Sequence edits in a minibinder against a putative transcriptional regulator

The target was a putative transcriptional regulator from Desulfitobacteriaceae.

Target sequence: MLIEIDMHSSIPIYKQLKTAIVSGILSGELHEGDNLPSIRQLASDLGINLHTVRKVYEMLCDEGYIKIHRSKGAEICSPPKLNKEDLSVFEKLLLPIVIELRARDIGEERFAALMKDLWEKSIEGGNHHE

Starting binder sequence: MPSQRAFLAALRKLLEDPNIPPDAKRQIAEIYERQKAFMRALGIGFEADEVEEATARRYYERWRRRGPEYILIILRLMERLHALAAQ

This is the structural model for those sequences.
């Protein structure tokens, strides 16, 4: 079975999977101390390439979201503290977006409103619930 | 990963499975209703074609053999993946 890549999404599937897991942790649907499935089990049950799931688990582990156990798979940890280096990475990702928005005359008030809206959407866990 | 319609069809198959415990079925039903609302908001019809039905059956058969807590983890992740893919 081949994993279908969403041709309408500009976000790579590994980023989508990573965000889905982090969002589940943020929302509380995935609890600290719970175990995520093994890499093989998750790849099979979601229909996602094994190497993609491995990459995501390695990233989550490196970033402190999970700990890998050889017999139990991945254990969910407390969300990591934001350090100075992490913040700098996020700033570099955001700056080009902010420049383009300002070039299109978004204005400071509309930019603040956009940021507030994104903040509220992140609390909803990324799901589109009505 | 299954399409939106295949996922919805697989959720329906889980709801129709008599071996799934009632507590898990209640939570699957909540996911099912959220998925319908999401698809409706995107203008995606609920009717699966033959390929999507075959896909839904494959995922249902795989998932139904898992424990109920595991099934719910998978379904919630799948729901989030569909939401992110639609962005």
């Amino acid at each position: 079975m081949l994993i279908e890549i969403d041709m309408h999404s500009s976000i790579p599937i590994y980023k989508q999977l990573k965000t889905a897991i982090v969002s589940g942790i943020l929302s509380g649907e995935l609890h600290e101390g719970d175990n995520l499935p093994s890499i093989r089990q998750l790849a099979s049950d979601l229909g996602i390439n094994l190497h993609t799931v491995r990459k995501v688990y390695e990233m989550l582990c490196d970033e402190g979201y999970i700990k890998i156990h050889r017999s139990k798979g991945a254990e969910i940890c407390s969300p990591p503290k934001l350090n100075k280096e992490d913040l700098s990475v996020f700033e570099k990702l955001l700056l080009p977006i902010v420049i383009e928005l300002r070039a299109r005359d978004i204005g400071e008030e509309r930019f603040a409103a956009l940021m507030k809206d994104l903040w509220e959407k992140s609390i909803e866990g990324g799901n589109h619930h009505e | 990963m299954p399409s939106q319609r295949a996922f919805l069809a697989a959720l329906r198959k889980l709801l129709e499975d008599p071996n799934i415990p009632p507590d898990a079925k209640r939570q699957i039903a909540e996911i099912y209703e959220r998925q319908k609302a999401f698809m409706r908001a995107l203008g995606i019809g609920f009717e699966a074609d033959e390929v999507e039905e075959a896909t839904a059956r494959r995922y249902y058969e795989r998932w139904r053999r898992r424990g109920p807590e595991y099934i719910l983890i998978i379904l919630r992740l799948m729901e989030r993946l569909h939401a992110l893919a639609a962005q």

All structures and outcomes were computed, with prediction rather than an assay deciding each comparison.

(1) The first mutant changed binder leucine 77 to phenylalanine, and its predicted hold was looser than that of the starting baseline. From helix 4, leucine had rested against target Ala20 and Ile21. The ring kept Ile21 and reached Leu30, Leu36, Leu42 and Leu46, but neither it nor binder Leu81 retained target Ala20, suggesting that its bulk disturbed the fit. Leucine stayed.

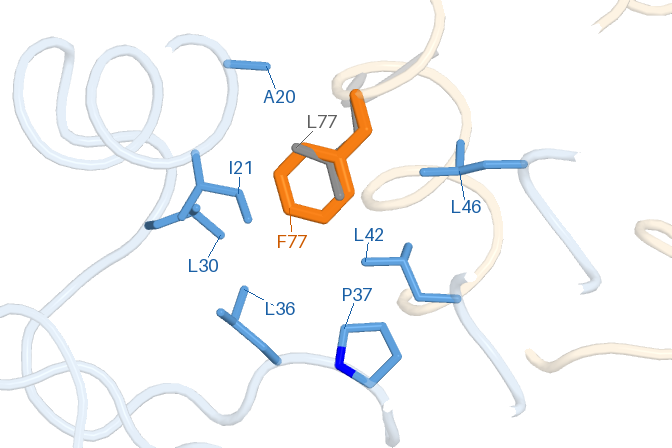
Leucine 77 to phenylalanine near target Ala20 and Ile21, with the old side chain gray, the new orange and target residues blue. These views use one predicted model apiece and draw its polar contacts as dashes; a bond that most other predictions lack is treated as absent in the text.

(2) The mutant combining arginine 34 to tyrosine and tyrosine 70 to glutamine showed better predicted binding. Binder position 34 exchanged a glancing contact with target His128 for packing against Asn127. Position 70 gave up target Pro37 and Asp45 for a hydrogen bond to the Asn35 backbone, which suits glutamine's amide. Neither edit could be credited alone, and both entered the baseline.

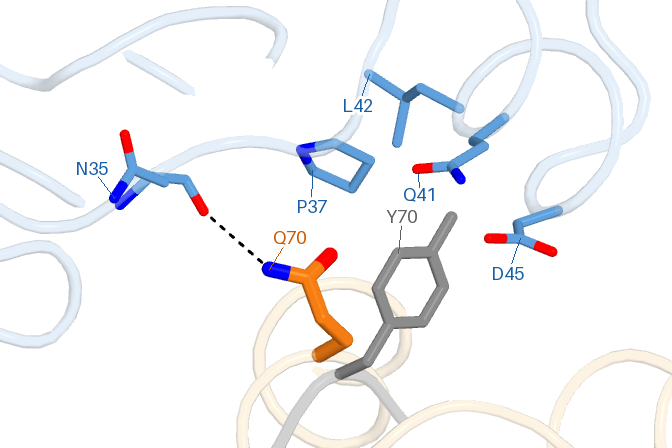
Tyrosine 70 to glutamine beside target Asn35, Pro37 and Asp45.

(3) Changing arginine 80 to asparagine was predicted to leave the binder less tightly bound. Arginine had hydrogen-bonded to target Ser23 and Ser27 and formed a salt bridge with Glu29. Asparagine engaged only Ala20, probably lacking the reach and charge for the rest, and was discarded.

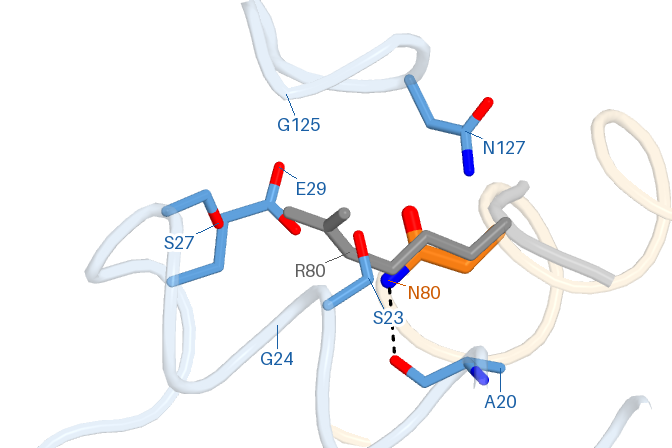
Arginine 80 to asparagine near target Ala20, Ser23, Ser27 and Glu29.

(4) What tyrosine 34 to isoleucine, glutamine 70 to phenylalanine and isoleucine 74 to tyrosine produced was far weaker predicted binding. The original residues had contacted target Asn127, Asn35 and Asp45, respectively. The mutant could not be placed reliably, leaving the cause unresolved, and the baseline stood.

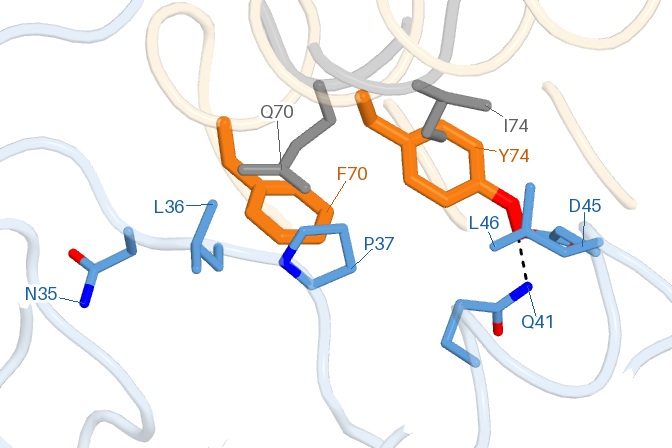
Isoleucine 74 to tyrosine and glutamine 70 to phenylalanine near target Asn35 and Asp45.

(5) According to the model, glutamate 69 to arginine strengthened the interface. Glutamate had no stable partner, whereas arginine formed a salt bridge with target Asp34 and hydrogen bonds to His31 and the Glu29 backbone. A long, positive side chain appeared to complement this acidic patch, and it joined the baseline.

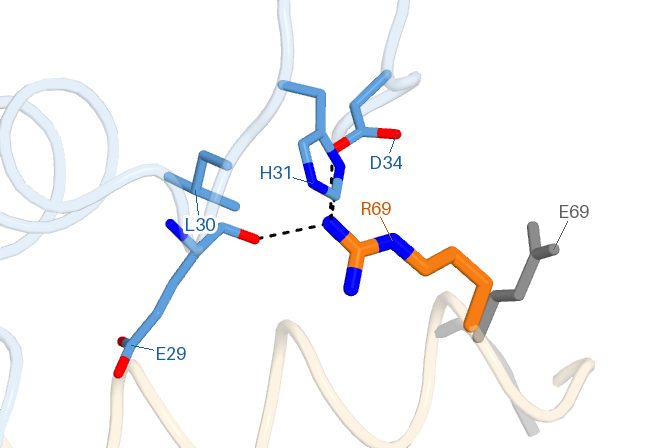
Glutamate 69 to arginine beside target Glu29, His31 and Asp34.

(6) The mutant with phenylalanine 38 to valine and arginine 80 to lysine was expected to bind about as well as the baseline. Neither residue at binder position 38 engaged the target steadily. Lysine lost target Ser27 and His128 but kept the Ser23 hydrogen bond and Glu29 salt bridge, which perhaps sufficed. Neither edit was retained.

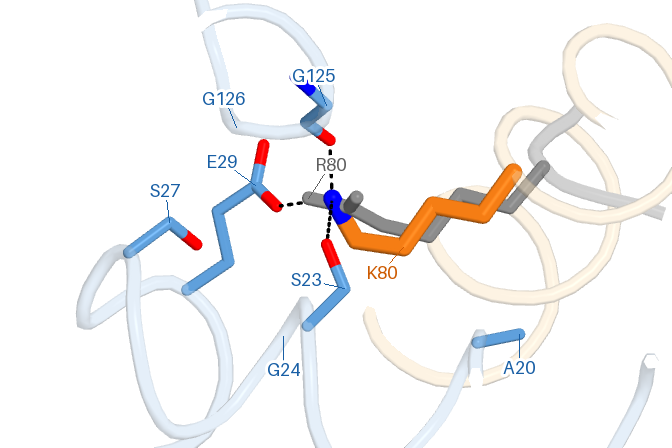
Arginine 80 to lysine near target Ser23, Glu29 and Gly125.

(7) With arginine 62 to phenylalanine and leucine 81 to proline, the predicted hold was far looser. Binder Arg62 had hydrogen-bonded to target Ser44, while Leu81 had lain against target Gln16, Leu17, Ala20 and Leu46. Proline may have disrupted helix 4, but no dependable complex emerged and the edits were tested together. Both were dropped.

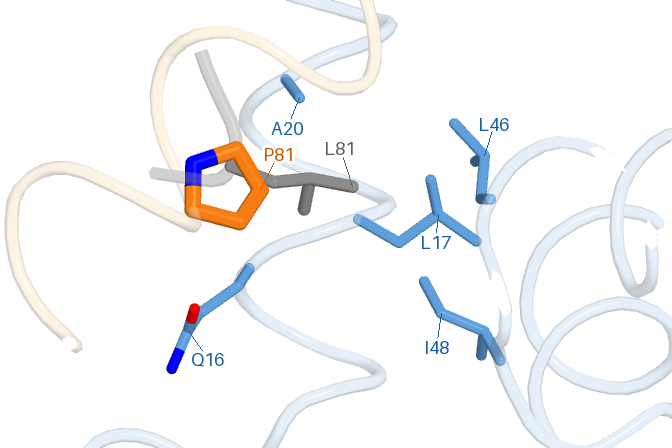
Leucine 81 to proline, overlaid on the earlier pose, near target Gln16, Leu17 and Leu46.

(8) The mutant carrying tyrosine 34 to arginine, isoleucine 74 to valine and arginine 76 to phenylalanine showed better computed binding. Binder position 34 lost target His128 and His129, while position 74 still touched Asp45. Where binder Arg76 had met only target Glu29, phenylalanine also covered Gly24 and Leu30. This broader packing plausibly helped, although it was not isolated. All three edits entered the baseline.

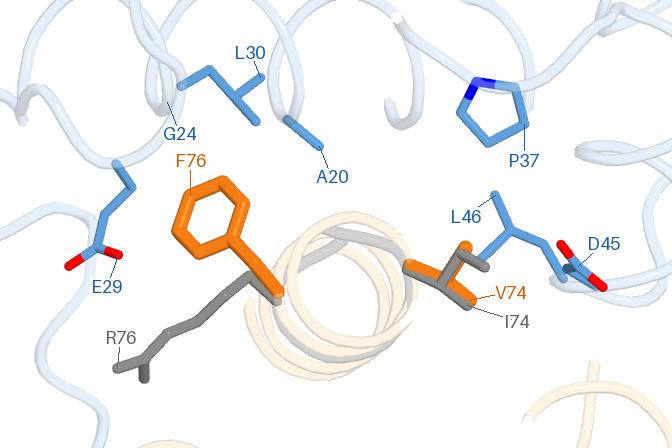
Arginine 76 to phenylalanine and isoleucine 74 to valine near target Gly24, Leu30 and Asp45.

(9) Proline 2 to arginine with leucine 81 to phenylalanine was expected to leave the binder less tightly attached. Position 2 remained marginal. Phenylalanine added target Ile13 and Ile48 to leucine's contacts, but the backbone hydrogen bond between binder Met1 and target Gly47 disappeared. Either edit might have unsettled that bond, and neither was kept.

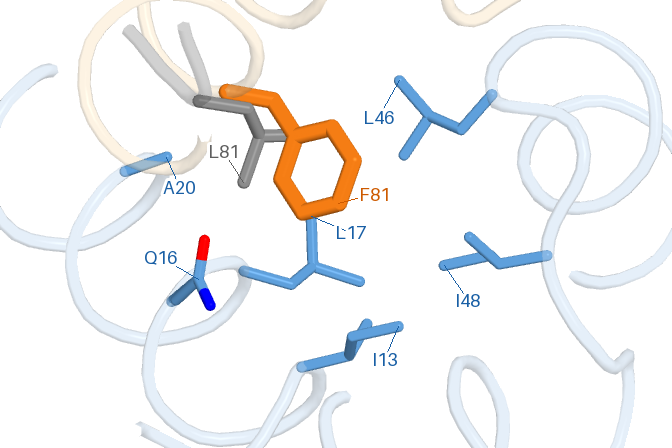
Leucine 81 to phenylalanine near target Ile13, Leu17 and Ile48.

(10) What methionine 1 to asparagine and glutamate 79 to valine produced was much weaker modelled binding. Binder position 1 lost its backbone bond to target Gly47 and its packing against Ile48, while position 79 lost target His128. The binder also shifted, so the loss could not be assigned to one contact. The baseline remained.

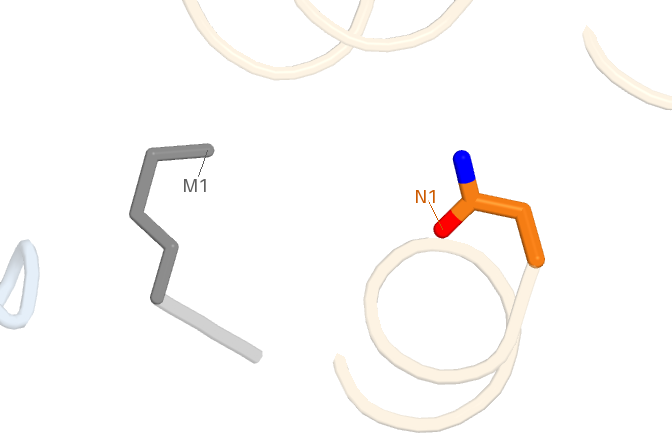
Methionine 1 to asparagine, with the old binder overlaid on the new pose and no target residue near enough to draw.

(11) The model indicated that tyrosine 59 to phenylalanine, arginine 69 to glutamine and alanine 85 to leucine together weakened the interface. Phenylalanine added target Leu46 and leucine settled against Gln16, but glutamine merely grazed Asp34. Losing the bonds of binder Arg69 probably outweighed the added packing, and the mutant was set aside.

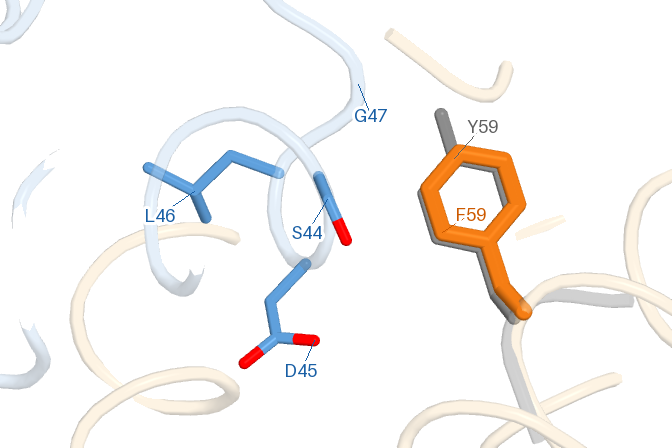
Tyrosine 59 to phenylalanine beside target Asp45, Leu46 and Gly47.

(12) The valine 74 to isoleucine mutant was predicted to bind about as well as the baseline. Both branched side chains touched target Asp45, suggesting that this position had contributed little to the eighth mutant's gain. Valine stayed.

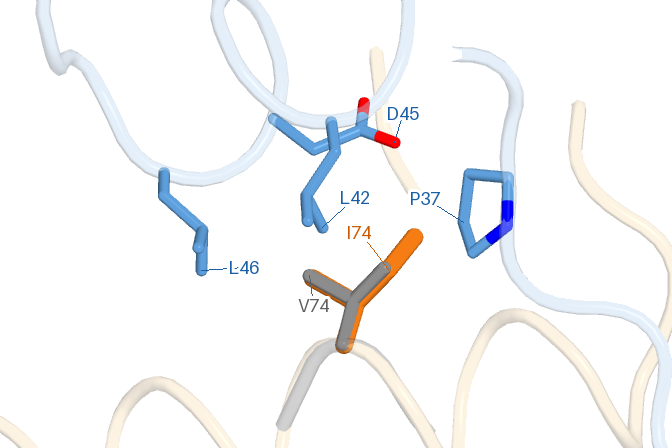
Valine 74 to isoleucine near target Pro37, Leu42 and Asp45.

(13) On changing arginine 69 to asparagine, the computed hold became far looser. The short, neutral amide only brushed target Asp34, forfeiting the salt bridge and the hydrogen bonds to Glu29 and His31. Binder Tyr59 and Trp63 also lost contacts, so Arg69, which was retained, may have steadied the wider interface.

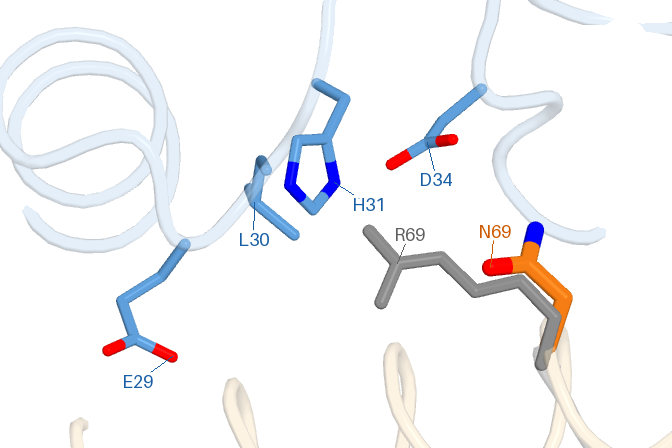
Arginine 69 to asparagine beside target Glu29, His31 and Asp34.

(14) The mutant with arginine 66 to phenylalanine, isoleucine 73 to phenylalanine and arginine 80 to valine showed far poorer predicted binding. The original residues had supplied, respectively, a salt bridge to target Asp45, packing against Leu30 and Asp34, and a hydrogen bond to the Gly125 backbone. No trustworthy arrangement emerged to show what replaced these, and the edits were rejected.

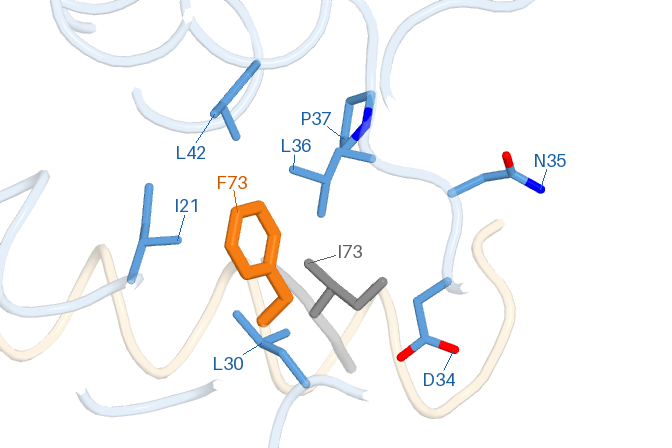
Isoleucine 73 to phenylalanine near target Leu30, Asp34 and Leu36.

(15) Alanine 37 to glutamate with phenylalanine 76 to tyrosine was expected to leave binding about as tight as before. Glutamate reached target Glu130, where alanine had skimmed His129. Tyrosine preserved the ring's packing and added a hydrogen bond to the target Gly24 backbone, without evident net benefit. The baseline was unchanged.

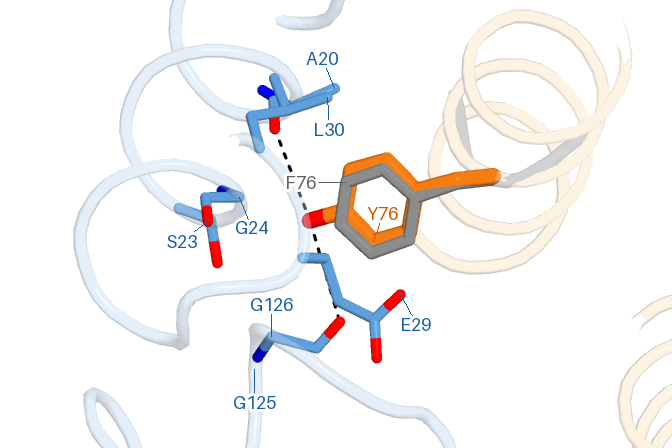
Phenylalanine 76 to tyrosine beside target Gly24, Glu29 and Leu30.

(16) What arginine 62 to tyrosine produced was essentially unaltered predicted binding. Tyrosine still leaned on target Ser44 but lost the hydrogen bonds there and the contact with Asp45, implying that these were dispensable. The edit was not adopted.

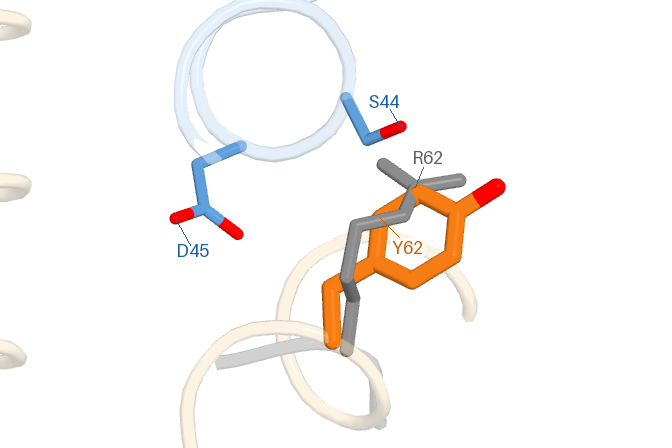
Arginine 62 to tyrosine beside target Ser44 and Asp45.

(17) In the model, phenylalanine 38 to methionine, valine 74 to phenylalanine and phenylalanine 76 to methionine greatly weakened the interface. Binder position 38 lost target His128, position 74 added Leu42, and position 76 kept its partners. The binder moved, and its Met1 backbone bond switched from target Gly47 to Leu46. Crowding by a ring at position 74 would also fit the fourth mutant, but was never isolated. The baseline stood.

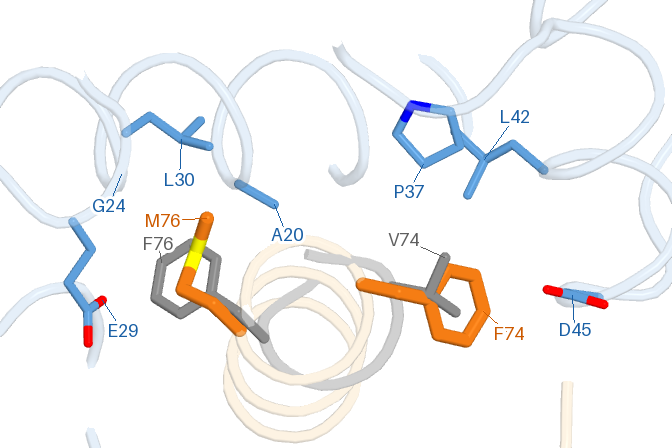
Phenylalanine 76 to methionine and valine 74 to phenylalanine near target Gly24, Leu30, Leu42 and Asp45.

(18) The mutant with isoleucine 73 to valine and phenylalanine 76 to tryptophan was predicted to bind far less avidly than the baseline. Valine kept target Leu30 but lost Asp34, while tryptophan kept Gly24 and Glu29 but lost Leu30. Shrinking one neighbour while enlarging the other may have spoiled their joint fit, and neither edit was kept.

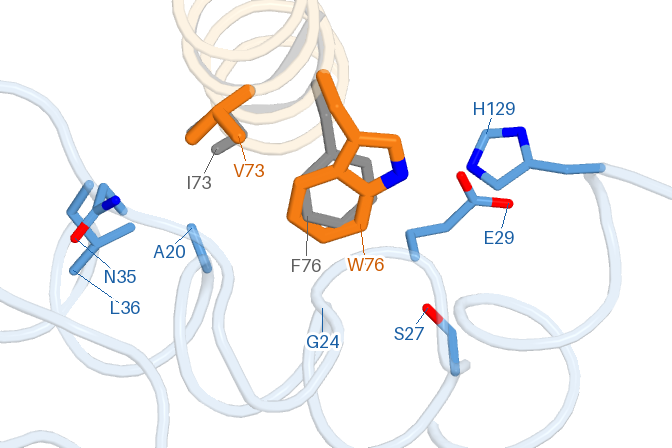
Phenylalanine 76 to tryptophan and isoleucine 73 to valine near target Gly24, Glu29 and Leu36.

The best design overall was the eighth mutant, predicted to bind far better than the start. Its net edits were glutamate 69 to arginine, tyrosine 70 to glutamine, isoleucine 74 to valine and arginine 76 to phenylalanine.

Final binder sequence: MPSQRAFLAALRKLLEDPNIPPDAKRQIAEIYERQKAFMRALGIGFEADEVEEATARRYYERWRRRGPRQILIVLFLMERLHALAAQ

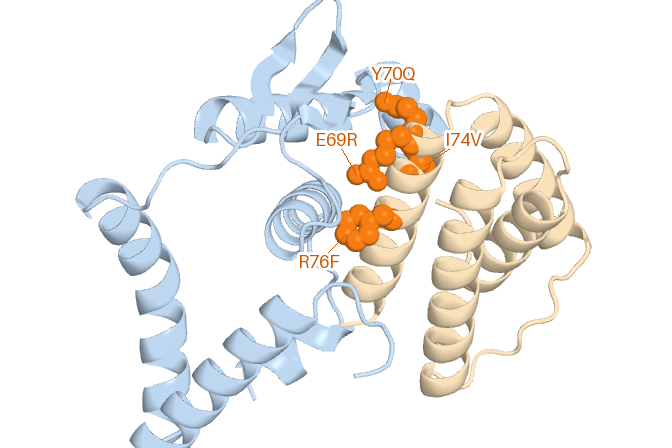
The final complex, with the target pale blue, the binder pale orange and side chains differing from the start as orange spheres.

The predictions favored an interface carried mainly by binder helix 4. Single edits supported arginine at 69, facing target Asp34; leucine at 77, against target Ala20 and Ile21; and arginine at 80, where lysine also appeared acceptable. Combined edits pointed less firmly to glutamine at 70, isoleucine at 73, phenylalanine or tyrosine at 76, and leucine at 81. Position 74 accepted valine or isoleucine. Outside that helix, binder Met1, Tyr59, Trp63 and Arg66 held the target stretch from Asp45 to Ile48, while position 62 tolerated tyrosine.

The predictions disfavored short, neutral residues at binder positions 69 and 80, and phenylalanine at 77. Mutants with several edits also cautioned against rings at 73, 74 or 81, tryptophan at 76, proline within helix 4, and replacing Met1 and Glu79 together. Overall, they favored complementary charge and closely fitted packing over bulkier side chains that simply touched more of the target.